# Side-chain substitutions in a minibinder against a CIA30 domain protein

The target is an NADH:ubiquinone oxidoreductase intermediate-associated protein 30 (CIA30) domain-containing protein from Pseudomonadota.

Target sequence: MAANAVIDDLDRDPPTASTGSDWQLLTDRVMGGVSSGTLAREVIAGRPALRLCGDVSLENNGGFIQMALDLAPGGVSVDACVWTGIELDVFGEDQEYGVHLRTPDLTRPWQSYRHGFRTLPVWQSLRMPFAGFAPHRTDIPLDTRRLRRLGVVAIGRAFCADLALGGVRFFA

Starting binder sequence: DKKALEEILKLLRKAGDDGEEEYQRAKNNIKKQYEEAKAKGPKELEKVEKKLRKEAEQFVNML

Modelled complex:
Amino acid sequence: MAANAVIDDLDRDPPTASTGSDWQLLTDRVMGGVSSGTLAREVIAGRPALRLCGDVSLENNGGFIQMALDLAPGGVSVDACVWTGIELDVFGEDQEYGVHLRTPDLTRPWQSYRHGFRTLPVWQSLRMPFAGFAPHRTDIPLDTRRLRRLGVVAIGRAFCADLALGGVRFFA
Amino acid sequence: DKKALEEILKLLRKAGDDGEEEYQRAKNNIKKQYEEAKAKGPKELEKVEKKLRKEAEQFVNML
Repeated sequence: MAANAVIDDLDRDPPTASTGSDWQLLTDRVMGGVSSGTLAREVIAGRPALRLCGDVSLENNGGFIQMALDLAPGGVSVDACVWTGIELDVFGEDQEYGVHLRTPDLTRPWQSYRHGFRTLPVWQSLRMPFAGFAPHRTDIPLDTRRLRRLGVVAIGRAFCADLALGGVRFFA
Repeated sequence: DKKALEEILKLLRKAGDDGEEEYQRAKNNIKKQYEEAKAKGPKELEKVEKKLRKEAEQFVNML
């Protein structure tokens, strides 16, 4: 079914997103990594937000923390082909993060479709067209008719992550 | 107990196989933590088994 634009405008009690799925904190711990993090609802610079904080460590072949969301309840895919991409409302330090998308074409947790973004210590609305998402460890192109899962990810280097998400949606 | 470890490893198999480095790292990490907890005694082993099951479920849920 065609996806509505709103993925989460923080109108429900945490951890539930506007679409009815729950945000999850995920880390590299099952891989033996030692990254740590928290995901909490807070007011940041006057706005309700989901705050992802933690220490990303490359020790033990680790290197990520993320907040992840099924785009529909039950993990079913949504059809976003009428939309151009993902728009995020974010606040943070001058740091680089990513949005990862998943579809049923992926068969392994380490595969994804990825787009980077940079935070600033002001609220921003950032637009990431689907065409800018690069396949990671897959040759299968991103199929926007079958989007399953979205992650906002701190990955790939050791650093102190601190990112606030004020909303996420598809944009036209 | 050994049955619990086997159940956790079966769950992990939903998201990988022995020919893949990422799967092998997850599998070896789980086994290592299990053996370390086993050496410390049954109370610690029970606590670590619960932790490892949650981690394996999170790994699979990324699919």

All structures and binding effects here are computed rather than measured, and may be mistaken.

1. The substitutions Leu12Phe, Arg25Lys and Glu55Asp are predicted to weaken binding relative to the starting design, which is retained. Before the change, binder Arg25 rests against target Asn61 and Glu55 against target Val30, while Leu12 has no lasting contact. The variant cannot be placed reliably on the target, so its contacts are unknown. Both interface substitutions conserve charge but shorten the side chain, which may cost reach.

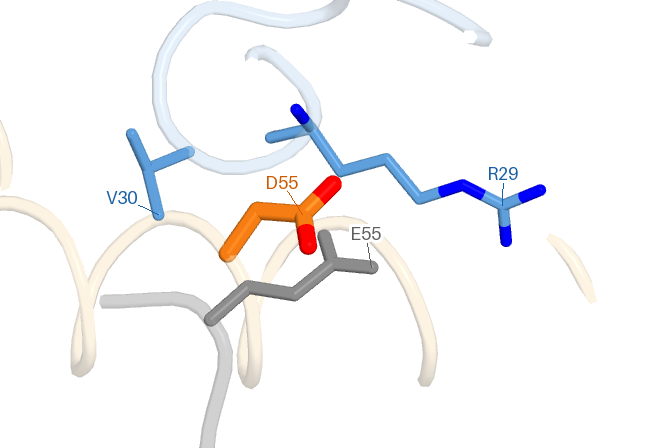
Glu55Asp beside target Arg29 and Val30, with the old side chain in gray, the new one in orange and target residues in blue. In every panel, a dashed line is a polar contact in that particular model; a bond that most other predictions lack is treated as absent in the text.

2. With Arg25Leu, Met62Glu and Leu63Ile, predicted affinity is higher, and this becomes the best design so far. Leu25 keeps the contact with target Asn61 and adds Met31, a natural partner for a nonpolar side chain. Glu62 retains the packing on target Pro109 and the backbone hydrogen bond to Arg102. It gains packing against Leu26 and Arg102, a hydrogen bond to Gln66, a backbone bond to Arg148 and a salt bridge with Arg149. Ile63, like the leucine it replaces, lies against target Thr107, Arg108 and Pro109.

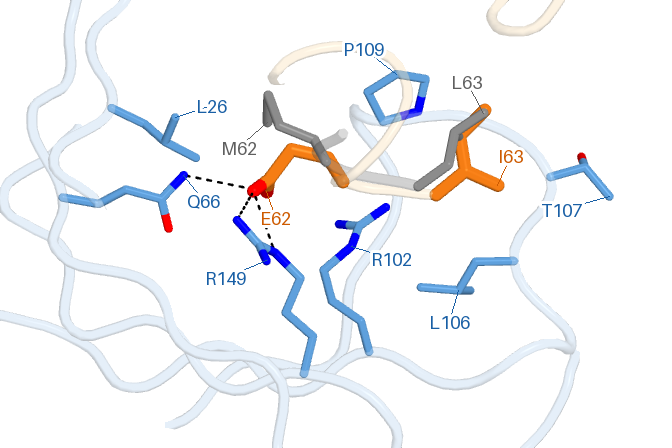
Met62Glu and Leu63Ile among target Leu26, Gln66, Arg102, Thr107, Pro109 and Arg149.

3. Lys51Glu, Ala56Val and Glu62Met together are computed to be favorable, and all are carried forward. Restoring methionine gives up the polar links to target Gln66 and Arg149, but preserves packing on Leu26 and Pro109 and the backbone bonds to Arg102 and Arg148. The salt bridge therefore appears dispensable. Binder Val56, in the third helix, just reaches target Val30, which alanine did not, and position 51 stays clear of the target.

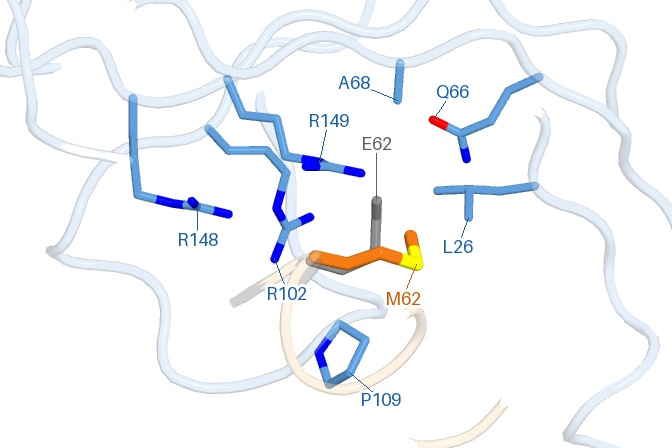
Glu62Met with target Leu26, Gln66, Arg102, Pro109, Arg148 and Arg149.

4. The combination of Asp1Gly, Asp17Thr, Glu21Lys and Glu55Leu is expected to help, and it becomes the best design so far. Binder Glu55 had only grazed target Arg29 and Val30, whereas Leu55 settles against Val30, plausibly a better match for that nonpolar helical residue. Loop residue Thr17 gives up the aspartate's salt bridge with target Arg108, keeping only a faint contact. Lys21 brushes target Asn61, and position 1 remains outside the interface.

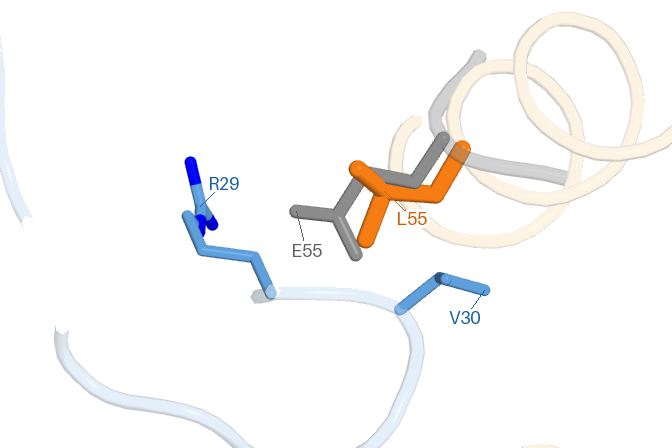
Glu55Leu next to target Arg29 and Val30.

5. Gly16Glu, Tyr23Ile and Ala26Tyr are predicted to be strongly deleterious and are discarded. In the best design so far, Gly16 lies at the fringe of target Arg108 and Trp110, Tyr23 skims Trp110, and Ala26 in the second helix sits against Val30 and Met31. No dependable complex emerges for the variant. A tyrosine may be too large for the space that alanine fills, although losing a flexible loop glycine could also contribute.

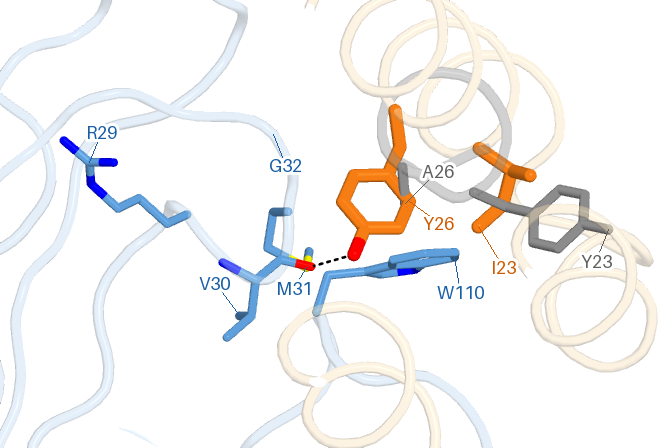
Ala26Tyr and Tyr23Ile near target Val30, Met31 and Trp110.

6. Predicted affinity is much lower with Ala26Phe, Phe59Leu, Met62His and Ile63Tyr, and none is kept. The binding arrangement becomes uncertain, so only the former contacts can be read. Binder Phe59 had spanned target Val30, Pro109 and Trp110, with Met62 and Ile63 also gathered around Pro109. Shrinking this central aromatic while putting rings at positions 26, 62 and 63 probably spoils the fit of the nonpolar surfaces.

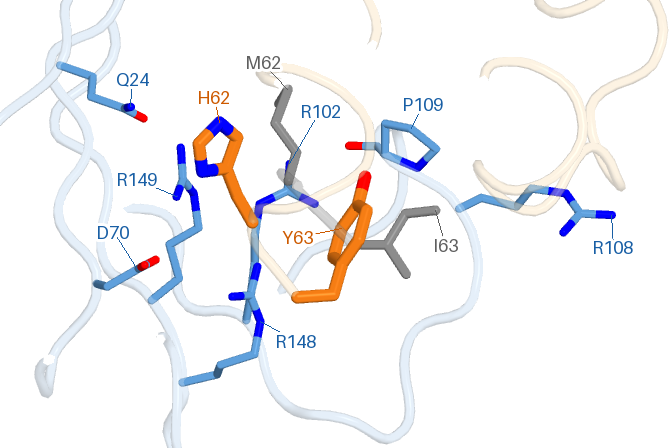
Ile63Tyr and Met62His, with the variant laid onto the earlier design's pose, near target Arg102, Arg108, Pro109, Arg148 and Arg149.

7. Leu11Met, Lys21Glu and Ile63Leu are expected to hurt, so the best design so far stands. Leu63 makes the same contacts as isoleucine, with target Thr107, Arg108, Pro109 and Arg148, and position 11 touches the target in neither form. Glu21 loses the slight contact with target Asn61, and elsewhere binder Ala26 comes away from Met31. A small shift of the second helix is possible, but these contacts do not identify the responsible substitution.

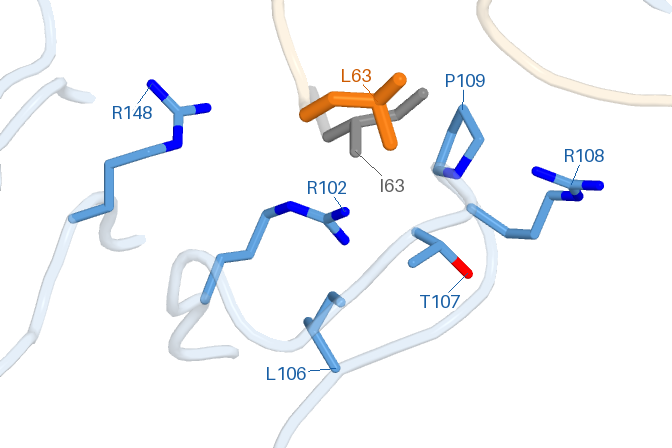
Ile63Leu against target Thr107, Arg108, Pro109 and Arg148.

8. Glu20Asp, Glu22Trp, Leu25Gly and Met62Lys are computed to be highly unfavorable and are set aside. Binder Glu20 had formed a salt bridge with target Arg108 and Glu22 another with Arg137, and both had leaned on Trp110. The variant has no well-defined position on the target. Chemically, it shortens the first acid, removes the second, deletes the side chain covering target Met31 and Asn61, and puts a positive charge near Arg102 and Arg148. Any of these could be costly.

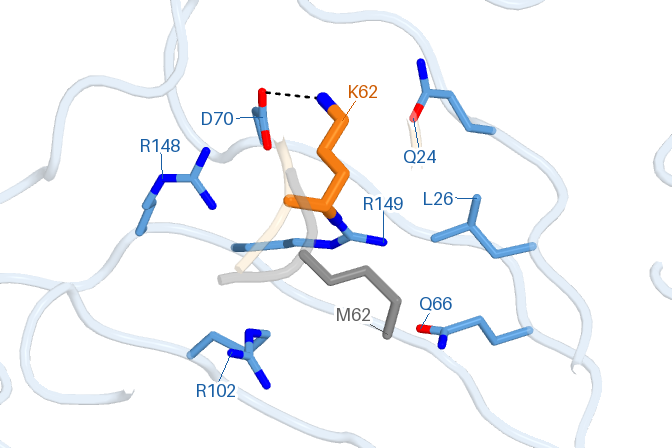
Met62Lys amid target Leu26, Gln66, Arg102, Arg148 and Arg149.

9. The set Gly16Glu, Glu20Leu, Leu25Met and Ile63Tyr is predicted to weaken binding greatly and is not adopted. The modelled complex is too uncertain to supply new contacts. Leucine at binder position 20 cannot reproduce the salt bridge with target Arg108, and tyrosine may overfill the place that Ile63 occupies along the Thr107 to Pro109 loop. Methionine keeps position 25 nonpolar, but its own effect is hidden among the others.

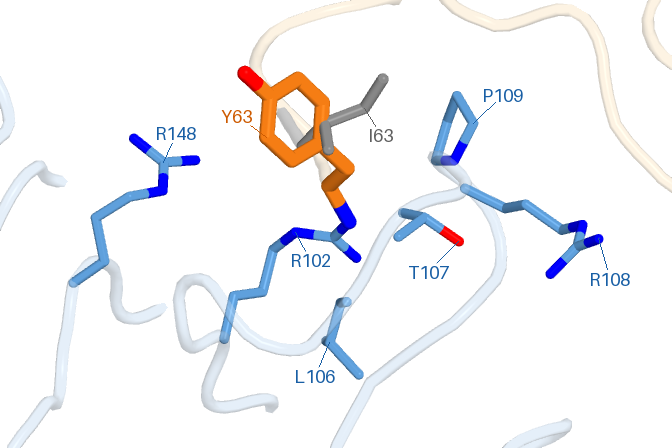
Ile63Tyr beside target Thr107, Arg108, Pro109 and Arg148.

10. With Glu20Lys, Tyr23Met and Ile63Arg, predicted affinity is far lower, leaving the best design so far in place. Binder Glu20 and Ile63 had both lain against target Arg108, and Tyr23 at the edge of Trp110. Although no trustworthy structure is obtained, repulsion is a reasonable inference, because a salt bridge is lost and positive charges are introduced on an arginine-rich surface.

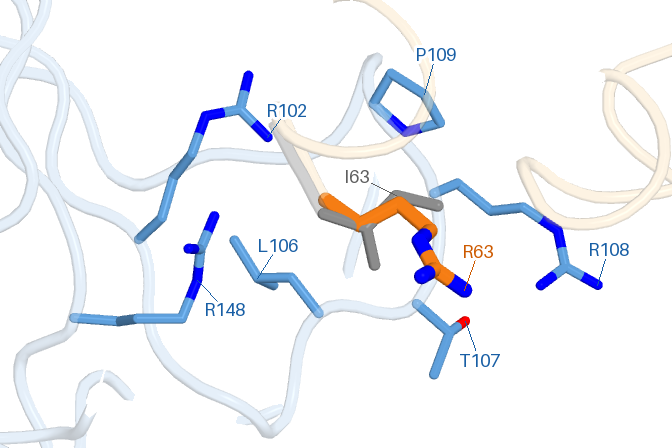
Ile63Arg near target Arg102, Thr107, Arg108, Pro109 and Arg148.

11. Gln24Leu, Lys47Arg, Lys54Arg and Glu57Gln are predicted to be beneficial, giving a new best design so far. These positions, in the binder's second and third helices, have no persistent contact with the target before or after. The interface thus offers no explanation, and an effect on the binder's own fold is only a conjecture.

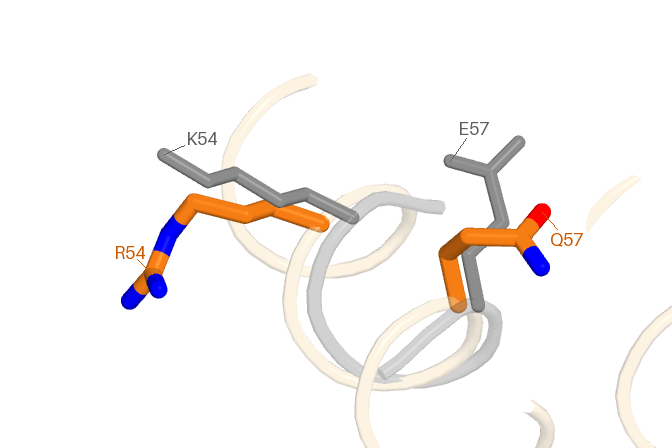
Lys54Arg and Glu57Gln, with no target residue close enough to be drawn.

12. Leu25Arg, Leu55Glu and Val56Ala, each a return to the starting residue, are expected to hurt considerably and are rejected. The partners stay the same: Arg25 lies against target Met31 and Asn61, Glu55 against Val30, and Ala56 marginally reaches Val30. Elsewhere, binder Met62 loses its backbone bond to target Arg148. The likely lesson is that contact alone is insufficient, since charged side chains are harder to desolvate against Val30 and Met31 than leucines are.

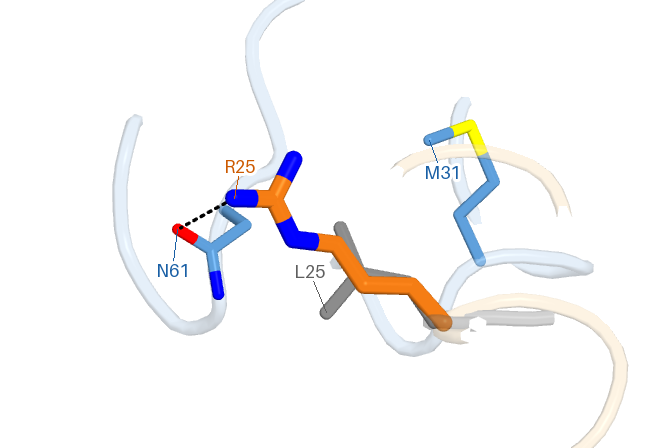
Leu25Arg against target Met31 and Asn61.

13. Glu20Trp, Glu22Phe and Ala26Gln are computed to be very unfavorable, and the step is discarded. The glutamates had paired with target Arg108 and Arg137 on either side of Trp110, and aromatic rings can form neither salt bridge. Glutamine also brings a larger, polar group to where binder Ala26 meets target Val30 and Met31. These explanations are tentative, as the variant finds no convincing binding mode.

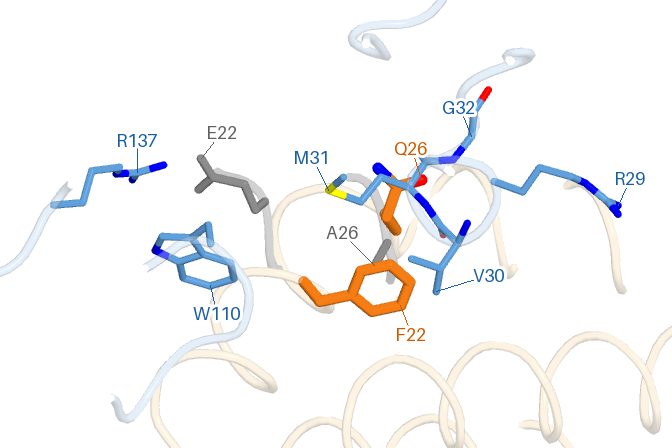
Glu22Phe and Ala26Gln, with the variant laid onto the earlier design's pose, near target Val30, Met31, Trp110 and Arg137.

14. Glu20Tyr, Glu22Met, Tyr23Ile and Met62Trp are predicted to weaken binding sharply, and none is carried forward. Again the acids that paired with target Arg108 and Arg137 are removed, and again the complex cannot be modelled with any assurance. Tryptophan may also be too bulky between target Leu26 and Pro109, where the unbranched methionine and glutamate have both been accommodated.

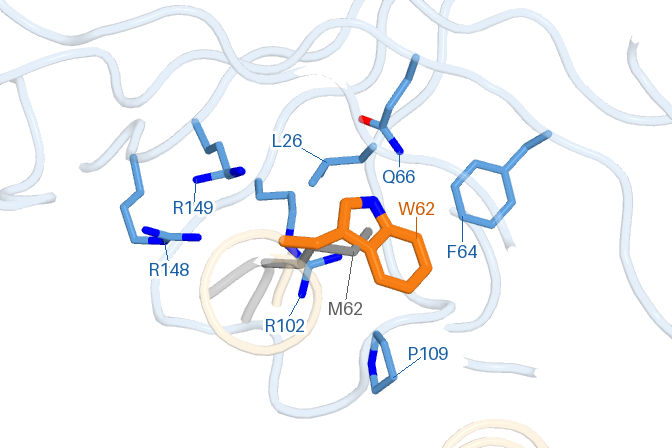
Met62Trp among target Leu26, Gln66, Arg102, Pro109, Arg148 and Arg149.

15. Predicted affinity is lower for Glu22Met, Ala26Ile, Gln58Asp and Phe59Leu, which are not retained. Met22 keeps target Trp110 but loses Met31 and the Arg137 salt bridge. Ile26 meets Trp110 instead of Val30 and Met31, and Leu59 holds Val30 and Pro109 but no longer reaches Met31 or Trp110. Asp58 gains a hydrogen bond to target Gln24 and closer contact with Leu26. Meanwhile, binder Leu25 leaves target Met31 and Asn61, and binder Asn29 loses its bond to the backbone of target Arg29. The pattern suggests that the second helix is displaced, perhaps by the larger residue at position 26.

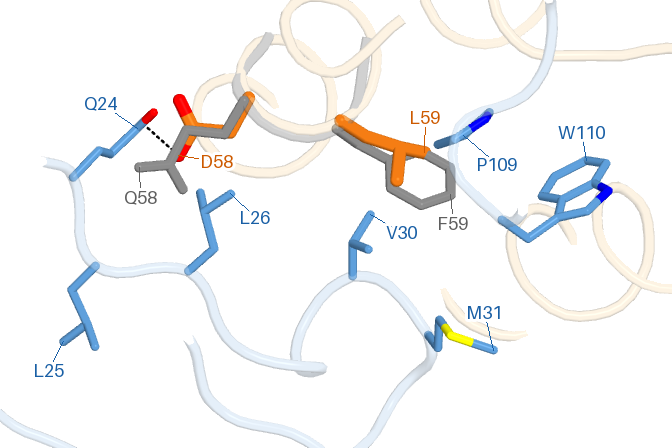
Phe59Leu and Gln58Asp with target Gln24, Leu26, Val30, Met31, Pro109 and Trp110.

16. Leu25Ser, Leu55Phe, Asn61Ser and Ile63Met are predicted to be markedly deleterious and are dropped. Ser25 forms a hydrogen bond to the backbone of target Met31, but gives up leucine's packing on target Met31 and Asn61. Phe55 still rests on target Val30, and binder Ser61 preserves a backbone bond to Arg148. Met63 stays on the Thr107 to Pro109 loop but loses its own backbone bond to Arg148. The new polar contact apparently does not compensate for what is lost.

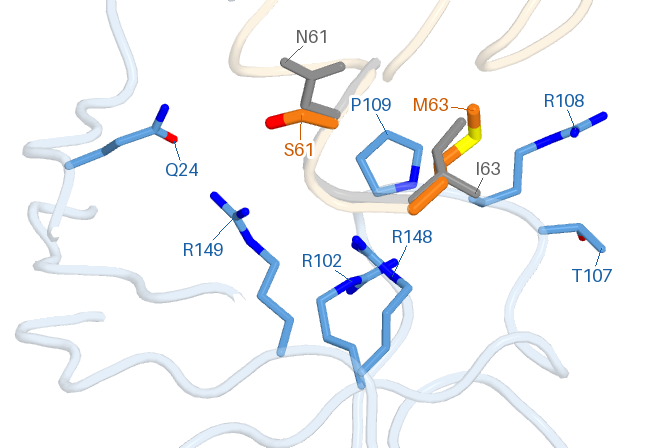
Ile63Met and Asn61Ser near target Thr107, Arg108, Pro109 and Arg148.

The best design overall is that of step 11, which accumulates the substitutions of steps 2, 3, 4 and 11, with position 62 restored to methionine. Its predicted affinity is much higher than that of the starting design, and its interface is modelled with confidence.

Final binder sequence: GKKALEEILKLLRKAGTDGEKEYLLAKNNIKKQYEEAKAKGPKELERVEKELRRLVQQFVNMI

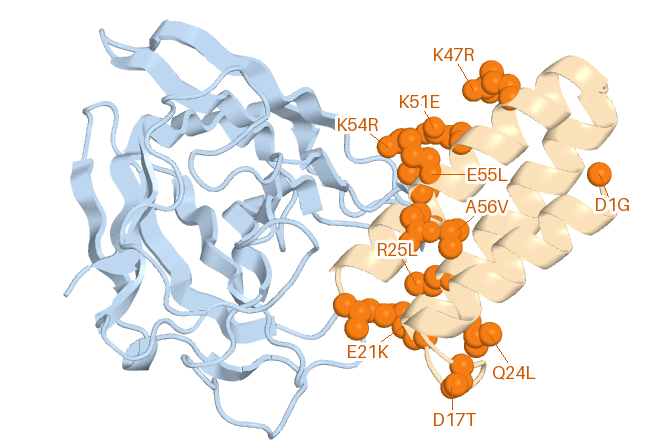
The whole final complex, with the target in pale blue, the binder in pale orange and the side chains that differ from the start as orange spheres.

The predictions favor a binder that covers target Val30, Met31, Pro109 and Trp110 with well-fitted nonpolar side chains. Phe59 touches that whole patch, flanked by leucines at positions 25 and 55 and a small alanine at 26, while Ala15 adds contact with Pro109. At the C-terminus, the favored residues are a slender methionine at 62 and isoleucine at 63, with the backbone of positions 61 to 63 bonding to target Arg148 and that of 62 to Arg102. The polar anchors are Glu20 and Glu22, paired with target Arg108 and Arg137, and Asn29, which bonds to the backbone of target Arg29 and Val30.

The same predictions argue against enlarging position 26, shrinking Phe59, replacing either anchoring glutamate, returning charge to positions 25 and 55, and placing rings or positive charges at 62 and 63. Because every step combines several substitutions, these preferences are inferred from recurring patterns and are not established for any residue alone.